# Side-chain substitutions in a nanobody modelled against ArsD

The target, the arsenical resistance operon repressor ArsD from Moorella: MAKVKVEIYDYPSSGGGCGCGCGGGAAMTTAAIKKQVGELQQQLEEKFAGQAEAVYIDLRAVPRDQVPSELRALTNGPYPAPLVVVDGTPRYAGDIPCEEIIKEVGNILA

The starting binder, a 112-residue nanobody: EVQLVESGGGLVQAGGSLRLSCVASGISLKRSSIAWYRQPPGNERDWVATILYTRTFYADSVKGRFTVSRDNAKNTLYLQMNSLEPEDTATYYCWDVQSEIWGQGTLVTVSS

A model of the two together, with the target as the first chain:
């Protein structure tokens, strides 16, 4: 049975297009991203019991010139980290709005 | 503590196949961003392939010949290498980006 996937992409050594974090709103730190992903993972498991998951993904594992076009708004700017992709669709940048994500996941699973 | 141990290297004729393994401990490969690199003799390490959760990425030189996969039950990453060429001769490493840990490497030699 396929799970609904929430992918949270980070690019820790990048501040967007100007290289200093001057993308849209303030980027979250990697520590804050990981903490919020942990909270989201717990809430998804409690509410959806194995039907949804959230995953932290570090894009530094892929050479910059190999990053797919839909993620380049994060690695090249202007989107601040993290980029949140819900069920394959980019939805949020610079924040992990757990309540809204959980609502969207619930709607998908309905 | 993160540890990565590669195996499966050896001597193979051009056109042959090998499957490399990278056994991980101290991390869950299911949730990791891990890459395969290779170092040809006397050269720098070159990127080969990356697995990010369910997505896979390949260097142009190996695309269509190499396949990365993961066995979550064994916490093991695989690199299936087909249609091997002498230019694929290298020591192959796996690398975990978050911990910055490299494996010890496994040598692949492709003879013509």
């Amino acid at each position: 049975m396929a799970k609904v996937k929430v992918e949270i992409y980070d690019y820790p050594s990048s501040g967007g297009g100007c290289g200093c974090g001057c993308g849209g709103g303030a980027a979250m730190t990697t520590a804050a991203i990981k903490k919020q992903v942990g909270e989201l993972q717990q809430q998804l498991e409690e509410k959806f019991a194995g039907q949804a998951e959230a995953v932290y993904i570090d894009l530094r594992a892929v050479p910059r010139d190999q990053v797919p076009s839909e993620l380049r708004a994060l690695t090249n700017g202007p989107y601040p980290a993290p980029l949140v992709v819900v069920d394959g669709t980019p939805r949020y940048a610079g924040d992990i709005p757990c309540e809204e994500i959980i609502k969207e996941v619930g709607n998908i699973l309905a | 503590e993160v540890q990565l141990v590669e195996s499966g290297g050896g001597l193979v004729q051009a056109g042959g196949s090998l499957r490399l393994s990278c056994v991980a401990s101290g991390i869950s490969l299911k949730r990791s961003s891990i890459a395969w690199y290779r170092q040809p003799p006397g050269n720098e390490r070159d990127w080969v392939a990356t697995i990010l959760y369910t997505r896979t990425f390949y260097a142009d030189s190996v695309k269509g010949r190499f396949t990365v996969s993961r066995d979550n039950a064994k916490n093991t990453l695989y690199l299936q290498m087909n249609s091997l060429e002498p230019e694929d001769t290298a020591t192959y490493y796996c690398w975990d980006v978050q911990s910055e840990i490299w494996g010890q490497g496994t040598l692949v030699t492709v003879s013509s």

The site combined strands carrying target K5, E7, Y9 and E53 to D58 with helices and loops carrying target K34, L59 to P63, Q66, P68 and E70. The binder's CDR2 lay across both parts, with CDR3 near target D58 and R60. Numbering is sequential along each chain, not by an antibody scheme.

All structures and binding effects here were computed, and none was tested experimentally. Each step altered the best binder so far, called the parent.

## Step 1: A to V at position 35, L to R at 52, W to F at 95

Predicted affinity was far lower, with no reliable pose. Binder L52 had packed against target I57 and V62, while binder A35 and W95 only grazed target A61. Arginine plausibly suited that nonpolar patch poorly, though the three effects could not be separated.

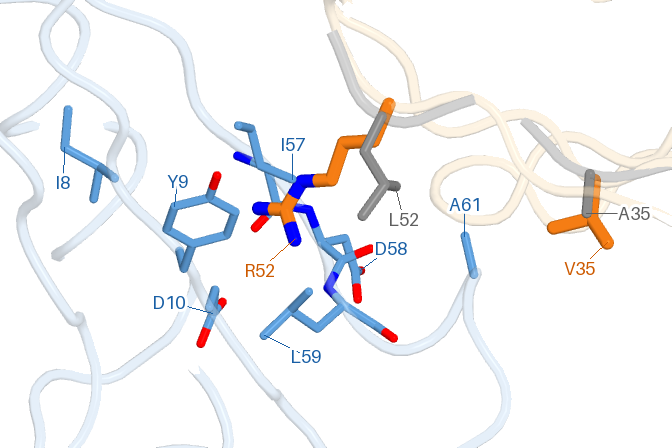
Substitutions at 52 and 35, overlaid on the parent's pose near target I57, L59 and A61, with old side chains gray, new ones orange and target residues blue. Only one of the repeated predictions is pictured each time, with dashes for its possible hydrogen bonds; the text counts only contacts that most of the models share.

## Step 2: L to Q at position 52, Y to F at 53, V to G at 97

These substitutions were predicted to be severely damaging, and the binder's placement became uncertain. Glutamine made position 52 polar, phenylalanine lacked the hydroxyl with which binder Y53 could hydrogen-bond to target E53, and glycine removed the side chain touching target D58, R60 and A61. Any of these could have contributed.

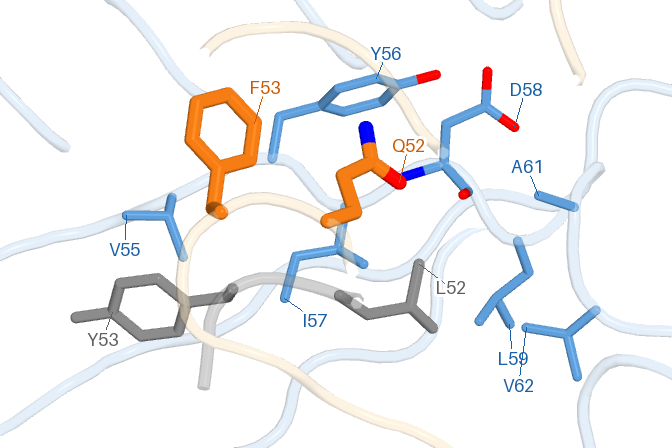
Q at 52 and F at 53, near target V55, I57 and V62.

## Step 3: V to I at position 97

This substitution alone was predicted to diminish binding sharply. Valine in CDR3 had rested against target D58, R60 and A61, but isoleucine gave no dependable pose. Such a penalty for one extra carbon suggested very little spare room.

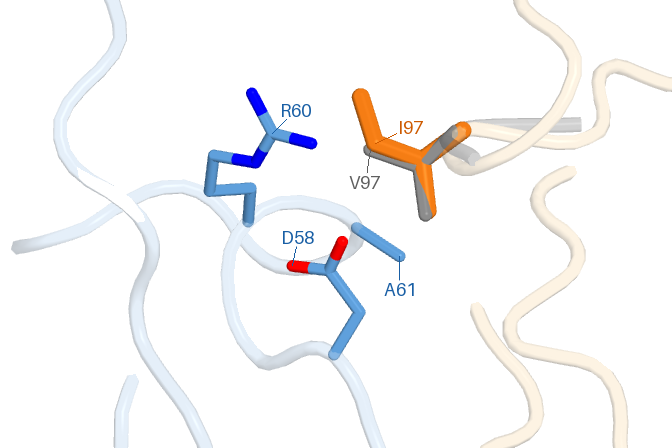
V to I at 97, beside target D58, R60 and A61.

## Step 4: F to L at position 57

Predicted affinity was higher, and this became the parent. Leucine in CDR2 packed on target V62 and P68, as phenylalanine had, while binder S33 lost its hold on target D58 and binder Q98 its packing on target Y56. The contacts did not explain the gain, but an aromatic ring appeared unnecessary here.

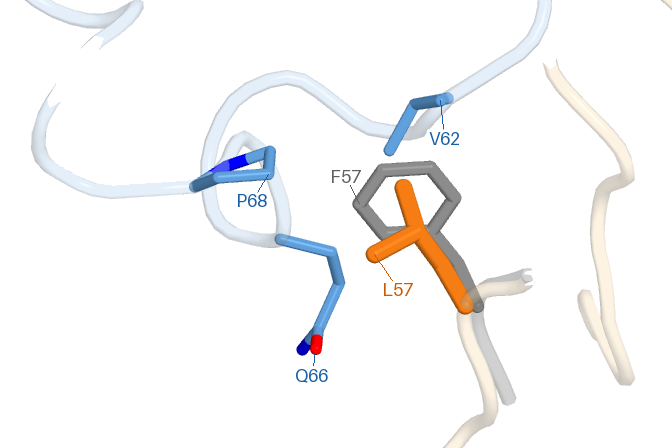
F to L at 57, beside target V62, Q66 and P68.

## Step 5: R to L at position 55, V to Y at 97, Q to V at 98

The combination was predicted to be very damaging and yielded no trustworthy complex. Binder R55 had hydrogen-bonded to target Y9 and paired with target E70, while binder Q98 had hydrogen-bonded to target K34 and D58. Their nonpolar replacements could do neither, and tyrosine probably crowded position 97.

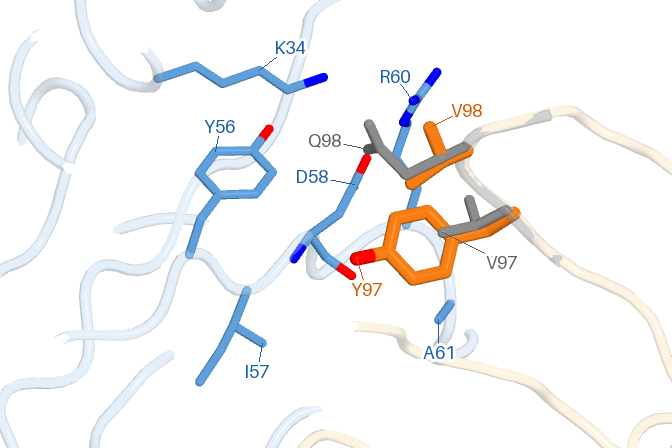
Y at 97 and V at 98, overlaid on the parent's pose near target K34, D58 and R60.

## Step 6: R to K at position 31, R to F at 55, L to I at 57

Here predicted affinity fell. Binder K31 gained packing on target V55, and binder I57 kept leucine's partners. Binder F55, however, traded arginine's bonds to target Y9 and E70 for packing on target P68, and binder Q98 lost its hydrogen bonds. The added nonpolar contact apparently did not repay the polar losses.

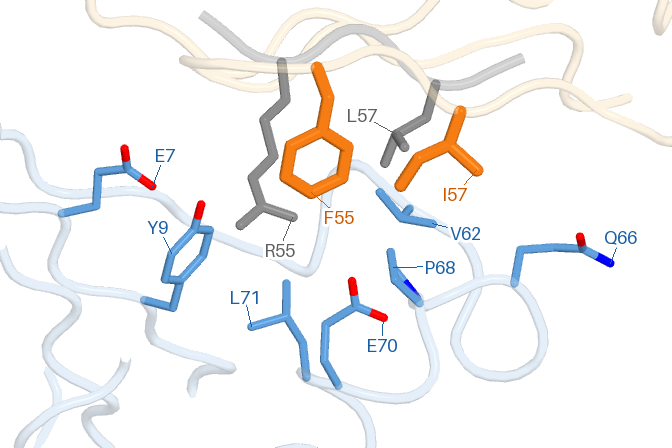
F at 55 and I at 57, near target Y9, V62, P68 and E70.

## Step 7: R to V at position 55, V to Y at 97, Q to K at 98

Modelled binding diminished greatly, leaving no credible pose. As in step 5, the salt bridge to target E70 was removed and position 97 enlarged. Lysine at 98 might have paired with target D58, but it also risked repulsion from target K34.

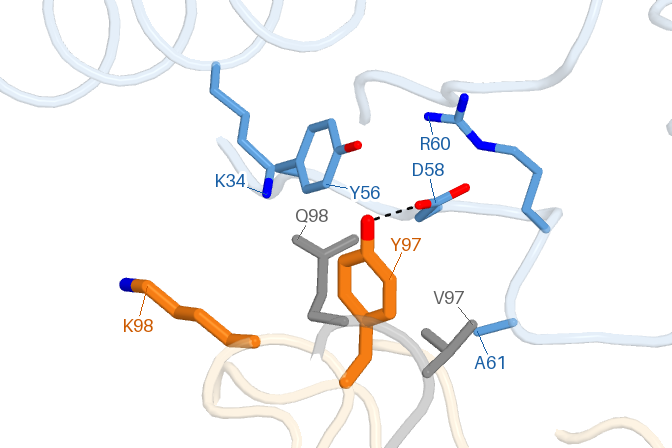
Y at 97 and K at 98, near target K34, D58 and A61.

## Step 8: S to L at position 33, T to I at 50, Q to L at 98

Predicted affinity dropped steeply, and no pose was convincing. All three substitutions replaced polar side chains with nonpolar ones. Binder T50 had hydrogen-bonded to the backbone of target A61, and binder S33 had lightly touched target I57, D58 and A61. Added bulk and lost hydrogen bonds at 50 and 98 were both plausible causes.

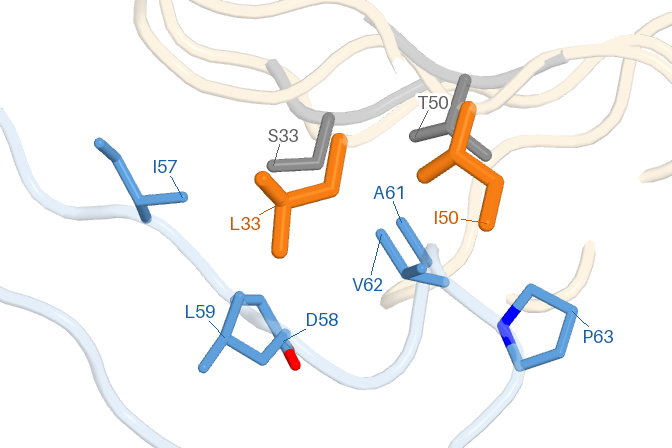
I at 50 and L at 33, overlaid on the parent's pose near target D58, A61 and V62.

## Step 9: Y to W at position 53, L to P at 57, Q to Y at 98

This set was predicted to be highly damaging. Binder W53 kept tyrosine's packing and reached target E7, but lost the hydrogen bond to target E53. Binder P57 no longer touched target P68, and binder Y98 packed on target K34 without glutamine's hydrogen bonds. New contacts, including a hydrogen bond from binder T54 to target E7, seemingly could not compensate.

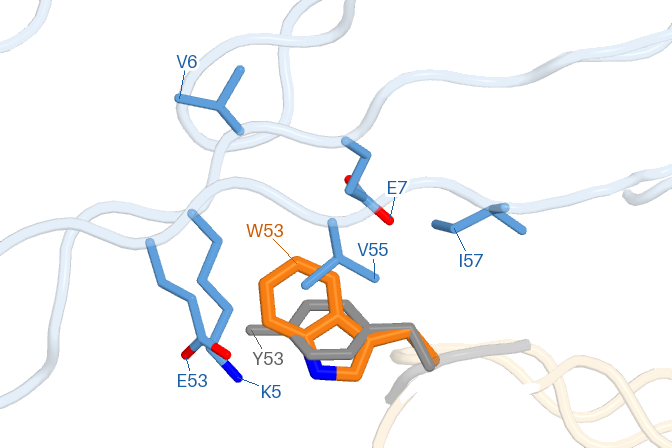
Y to W at 53, near target K5, E7, E53, V55 and I57.

## Step 10: Y to R at position 53, Y to H at 58, Q to L at 98

A large loss of affinity was predicted, with the pose unresolved. Arginine removed the ring that had lain across target K5, V55 and I57 and put a positive charge near that lysine. Leucine gave up the polar bonds at 98. Binder Y58 had only brushed target Q66, so its role was unclear.

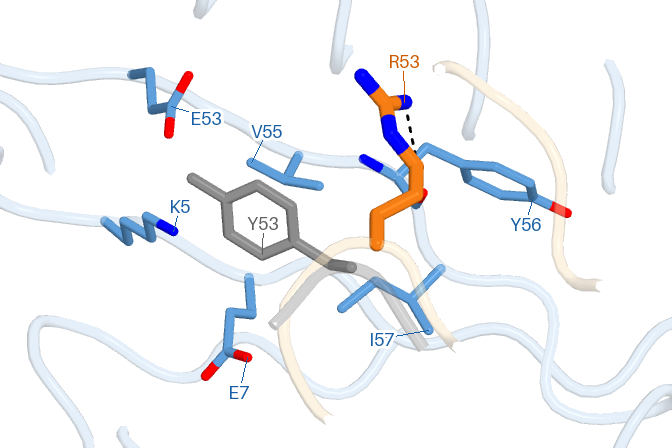
Y to R at 53, near target K5, E53, V55 and I57.

## Step 11: K to R at position 30, T to E at 54, V to A at 97

Together these were predicted to boost binding, and all three were carried forward. Binder E54 formed a salt bridge with target K5, which threonine had hardly touched. Binder A97 kept valine's packing and added a hydrogen bond from its own backbone to target R60, perhaps because it could sit closer. Binder S33 regained its bond to the backbone of target D58.

Against that, binder R30 lay near the like-charged target K3, and binder Q98 lost its bond to target D58. No single substitution could be credited.

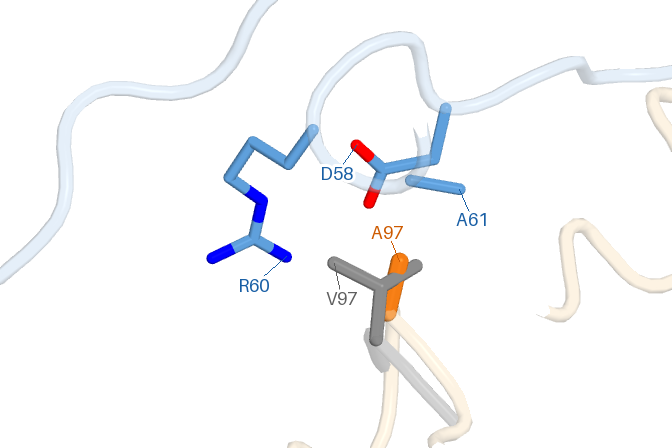
V to A at 97, beside target D58, R60 and A61.

## Step 12: T to W at position 50

Tryptophan was predicted to be severely damaging and gave no reliable complex. Threonine in CDR2 had packed on target A61 and V62 while hydrogen-bonding to the former's backbone. A bulky indole probably could not fit so close to the main chain.

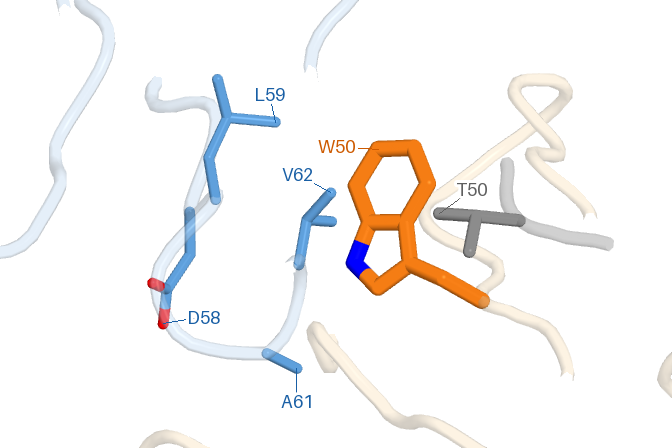
T to W at 50, beside target A61 and V62.

## Step 13: Q to N at position 98

The shorter amide was predicted to be tolerated, with affinity about unchanged, and the parent stayed. Asparagine kept the hydrogen bond to target K34 but shed glutamine's packing on target K34, Y56 and D58. That packing therefore looked dispensable.

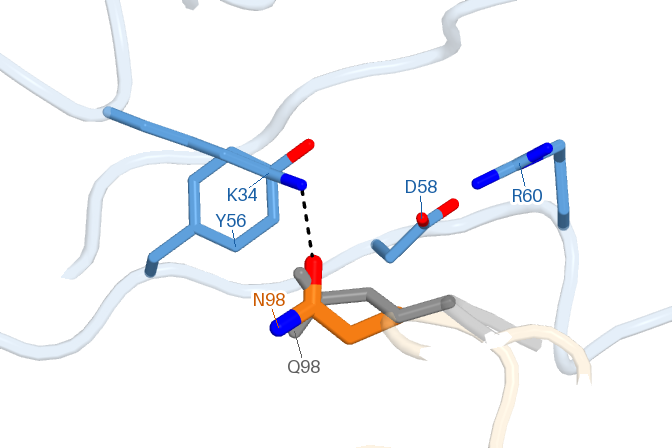
Q to N at 98, near target K34, Y56 and D58.

## Step 14: R to H at position 30, I to V at 34, A to D at 97

Predicted affinity was much lower. Binder H30 shed the like-charge contact with target K3, and binder V34 remained marginal to the interface. Binder D97 lost alanine's contacts with target R60 and A61 and placed a carboxylate beside target D58, making repulsion a likely contributor.

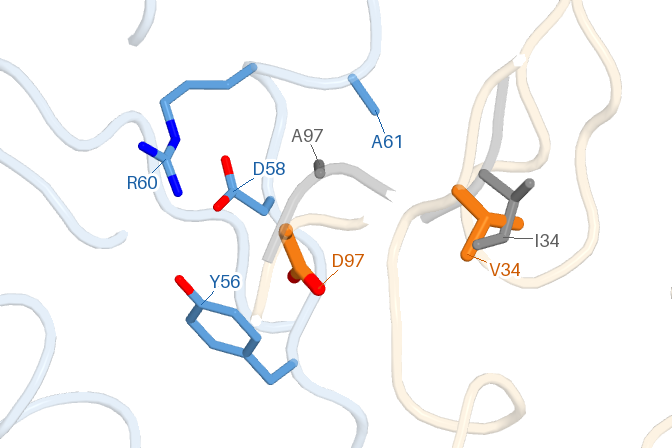
D at 97 and V at 34, near target D58, R60 and A61.

## Step 15: S to Y at position 33

This CDR1 substitution was predicted to diminish binding greatly. Tyrosine packed more widely, on target Y56, I57 and D58, but the backbone hydrogen bond moved from target D58 to Y56. Binder R55 regained its bond to target Y9 yet left target P68, and binder W95 left target A61. The ring may have shifted the whole interface.

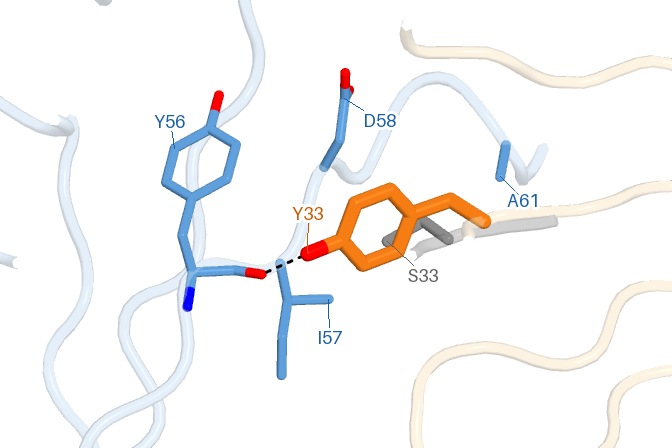
S to Y at 33, beside target Y56, I57 and D58.

## Step 16: R to L at position 31, T to I at 56, Q to N at 98

The trio was predicted to be advantageous and became the parent. Binder L31 packed on target V55, replacing arginine's salt bridge to target E53 and hydrogen bond to the backbone of target A54. Binder I56, like threonine, made no steady contact, and binder N98 kept the bond to target K34. Since N98 alone had been neutral, the gain probably involved position 31 or 56.

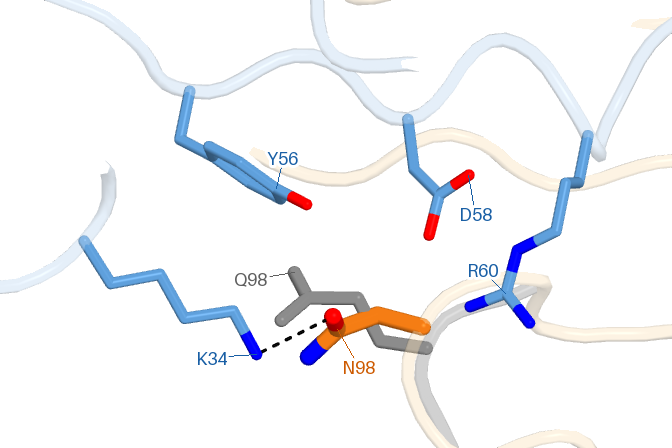
Q to N at 98, shown with target K34, Y56, D58 and R60.

## Step 17: T to Y at position 50, R to W at 55, A to L at 97

Computed affinity fell drastically, and the binder had no dependable placement. Tyrosine and leucine enlarged two positions beside target A61 that had already seemed cramped. Tryptophan also removed the charge that had paired with target E70.

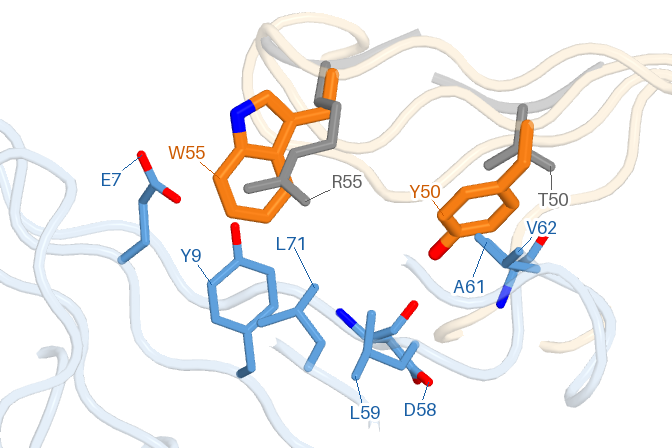
W at 55 and Y at 50, overlaid on the parent's pose near target Y9, A61 and V62.

## Step 18: L to K at position 52

Lysine was predicted to be very damaging, leaving no convincing pose. Leucine had nestled against target I57, L59 and V62, where burying a charge would probably be costly. This single substitution supported the reading of steps 1 and 2, in which position 52 had also become polar.

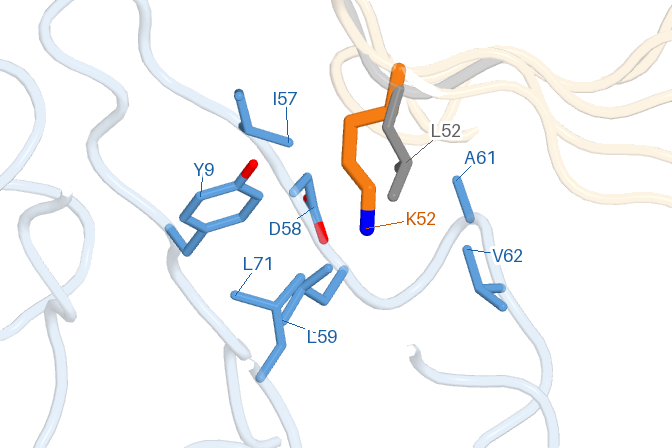
L to K at 52, overlaid on the parent's pose near target I57, L59 and V62.

## Step 19: A to V at position 35, E to V at 54, E to Y at 100

Predicted affinity was far lower. Binder V54 lost the salt bridge to target K5, and binder Y100 exchanged the one to target R60 for a hydrogen bond and packing. Binder V35 pressed on target A61, while binder S33 and W95 lost contact with target D58 and R60, respectively. Lost charge pairing and crowding could both have mattered.

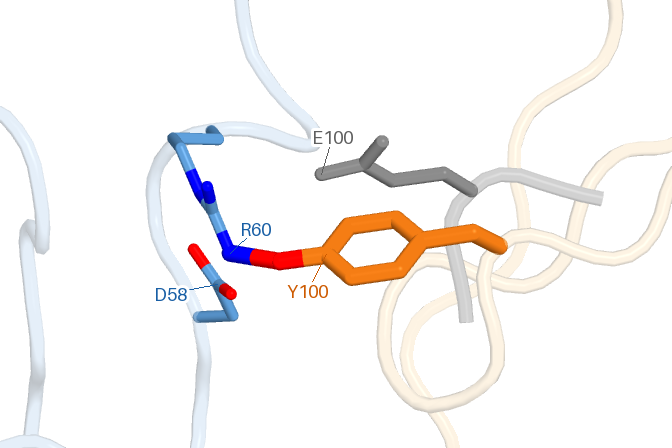
E to Y at 100, near target D58 and R60.

## The final design and what ArsD wants from a binder

The best design came from step 16: EVQLVESGGGLVQAGGSLRLSCVASGISLRLSSIAWYRQPPGNERDWVATILYERILYADSVKGRFTVSRDNAKNTLYLQMNSLEPEDTATYYCWDANSEIWGQGTLVTVSS

It carried R30, L31, E54, I56, L57, A97 and N98. Its modelled interface was confident, and its predicted affinity was far higher than at the start.

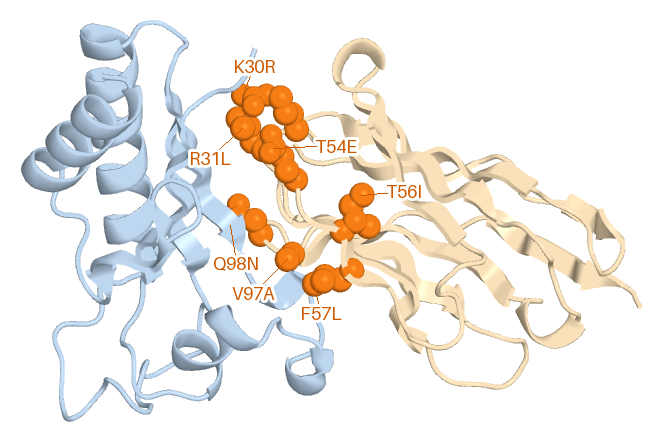
The final complex, with the target pale blue, the binder pale orange and the changed side chains as orange spheres.

The predictions favored a nonpolar center, with binder L52 on target I57, L59 and V62, and binder L57 on target V62 and P68. Binder Y53 covered the strands and hydrogen-bonded to target E53, while framework W47 rested on target P63 and Q66.

Along target D58 to A61, they favored small side chains: binder S33 and T50 for backbone hydrogen bonds, and alanine or valine at 97. At the rim, the preferred design paired binder R30, E54, R55 and E100 with target E53, K5, E70 and R60, respectively, although no pair was tested in isolation. Either amide at 98 served target K34.

The models argued most clearly against bulk at 33, 50 and 97 and a positive charge at 52. More tentatively, they disfavored an acid beside target D58 and trading the rim's polar bonds for extra packing.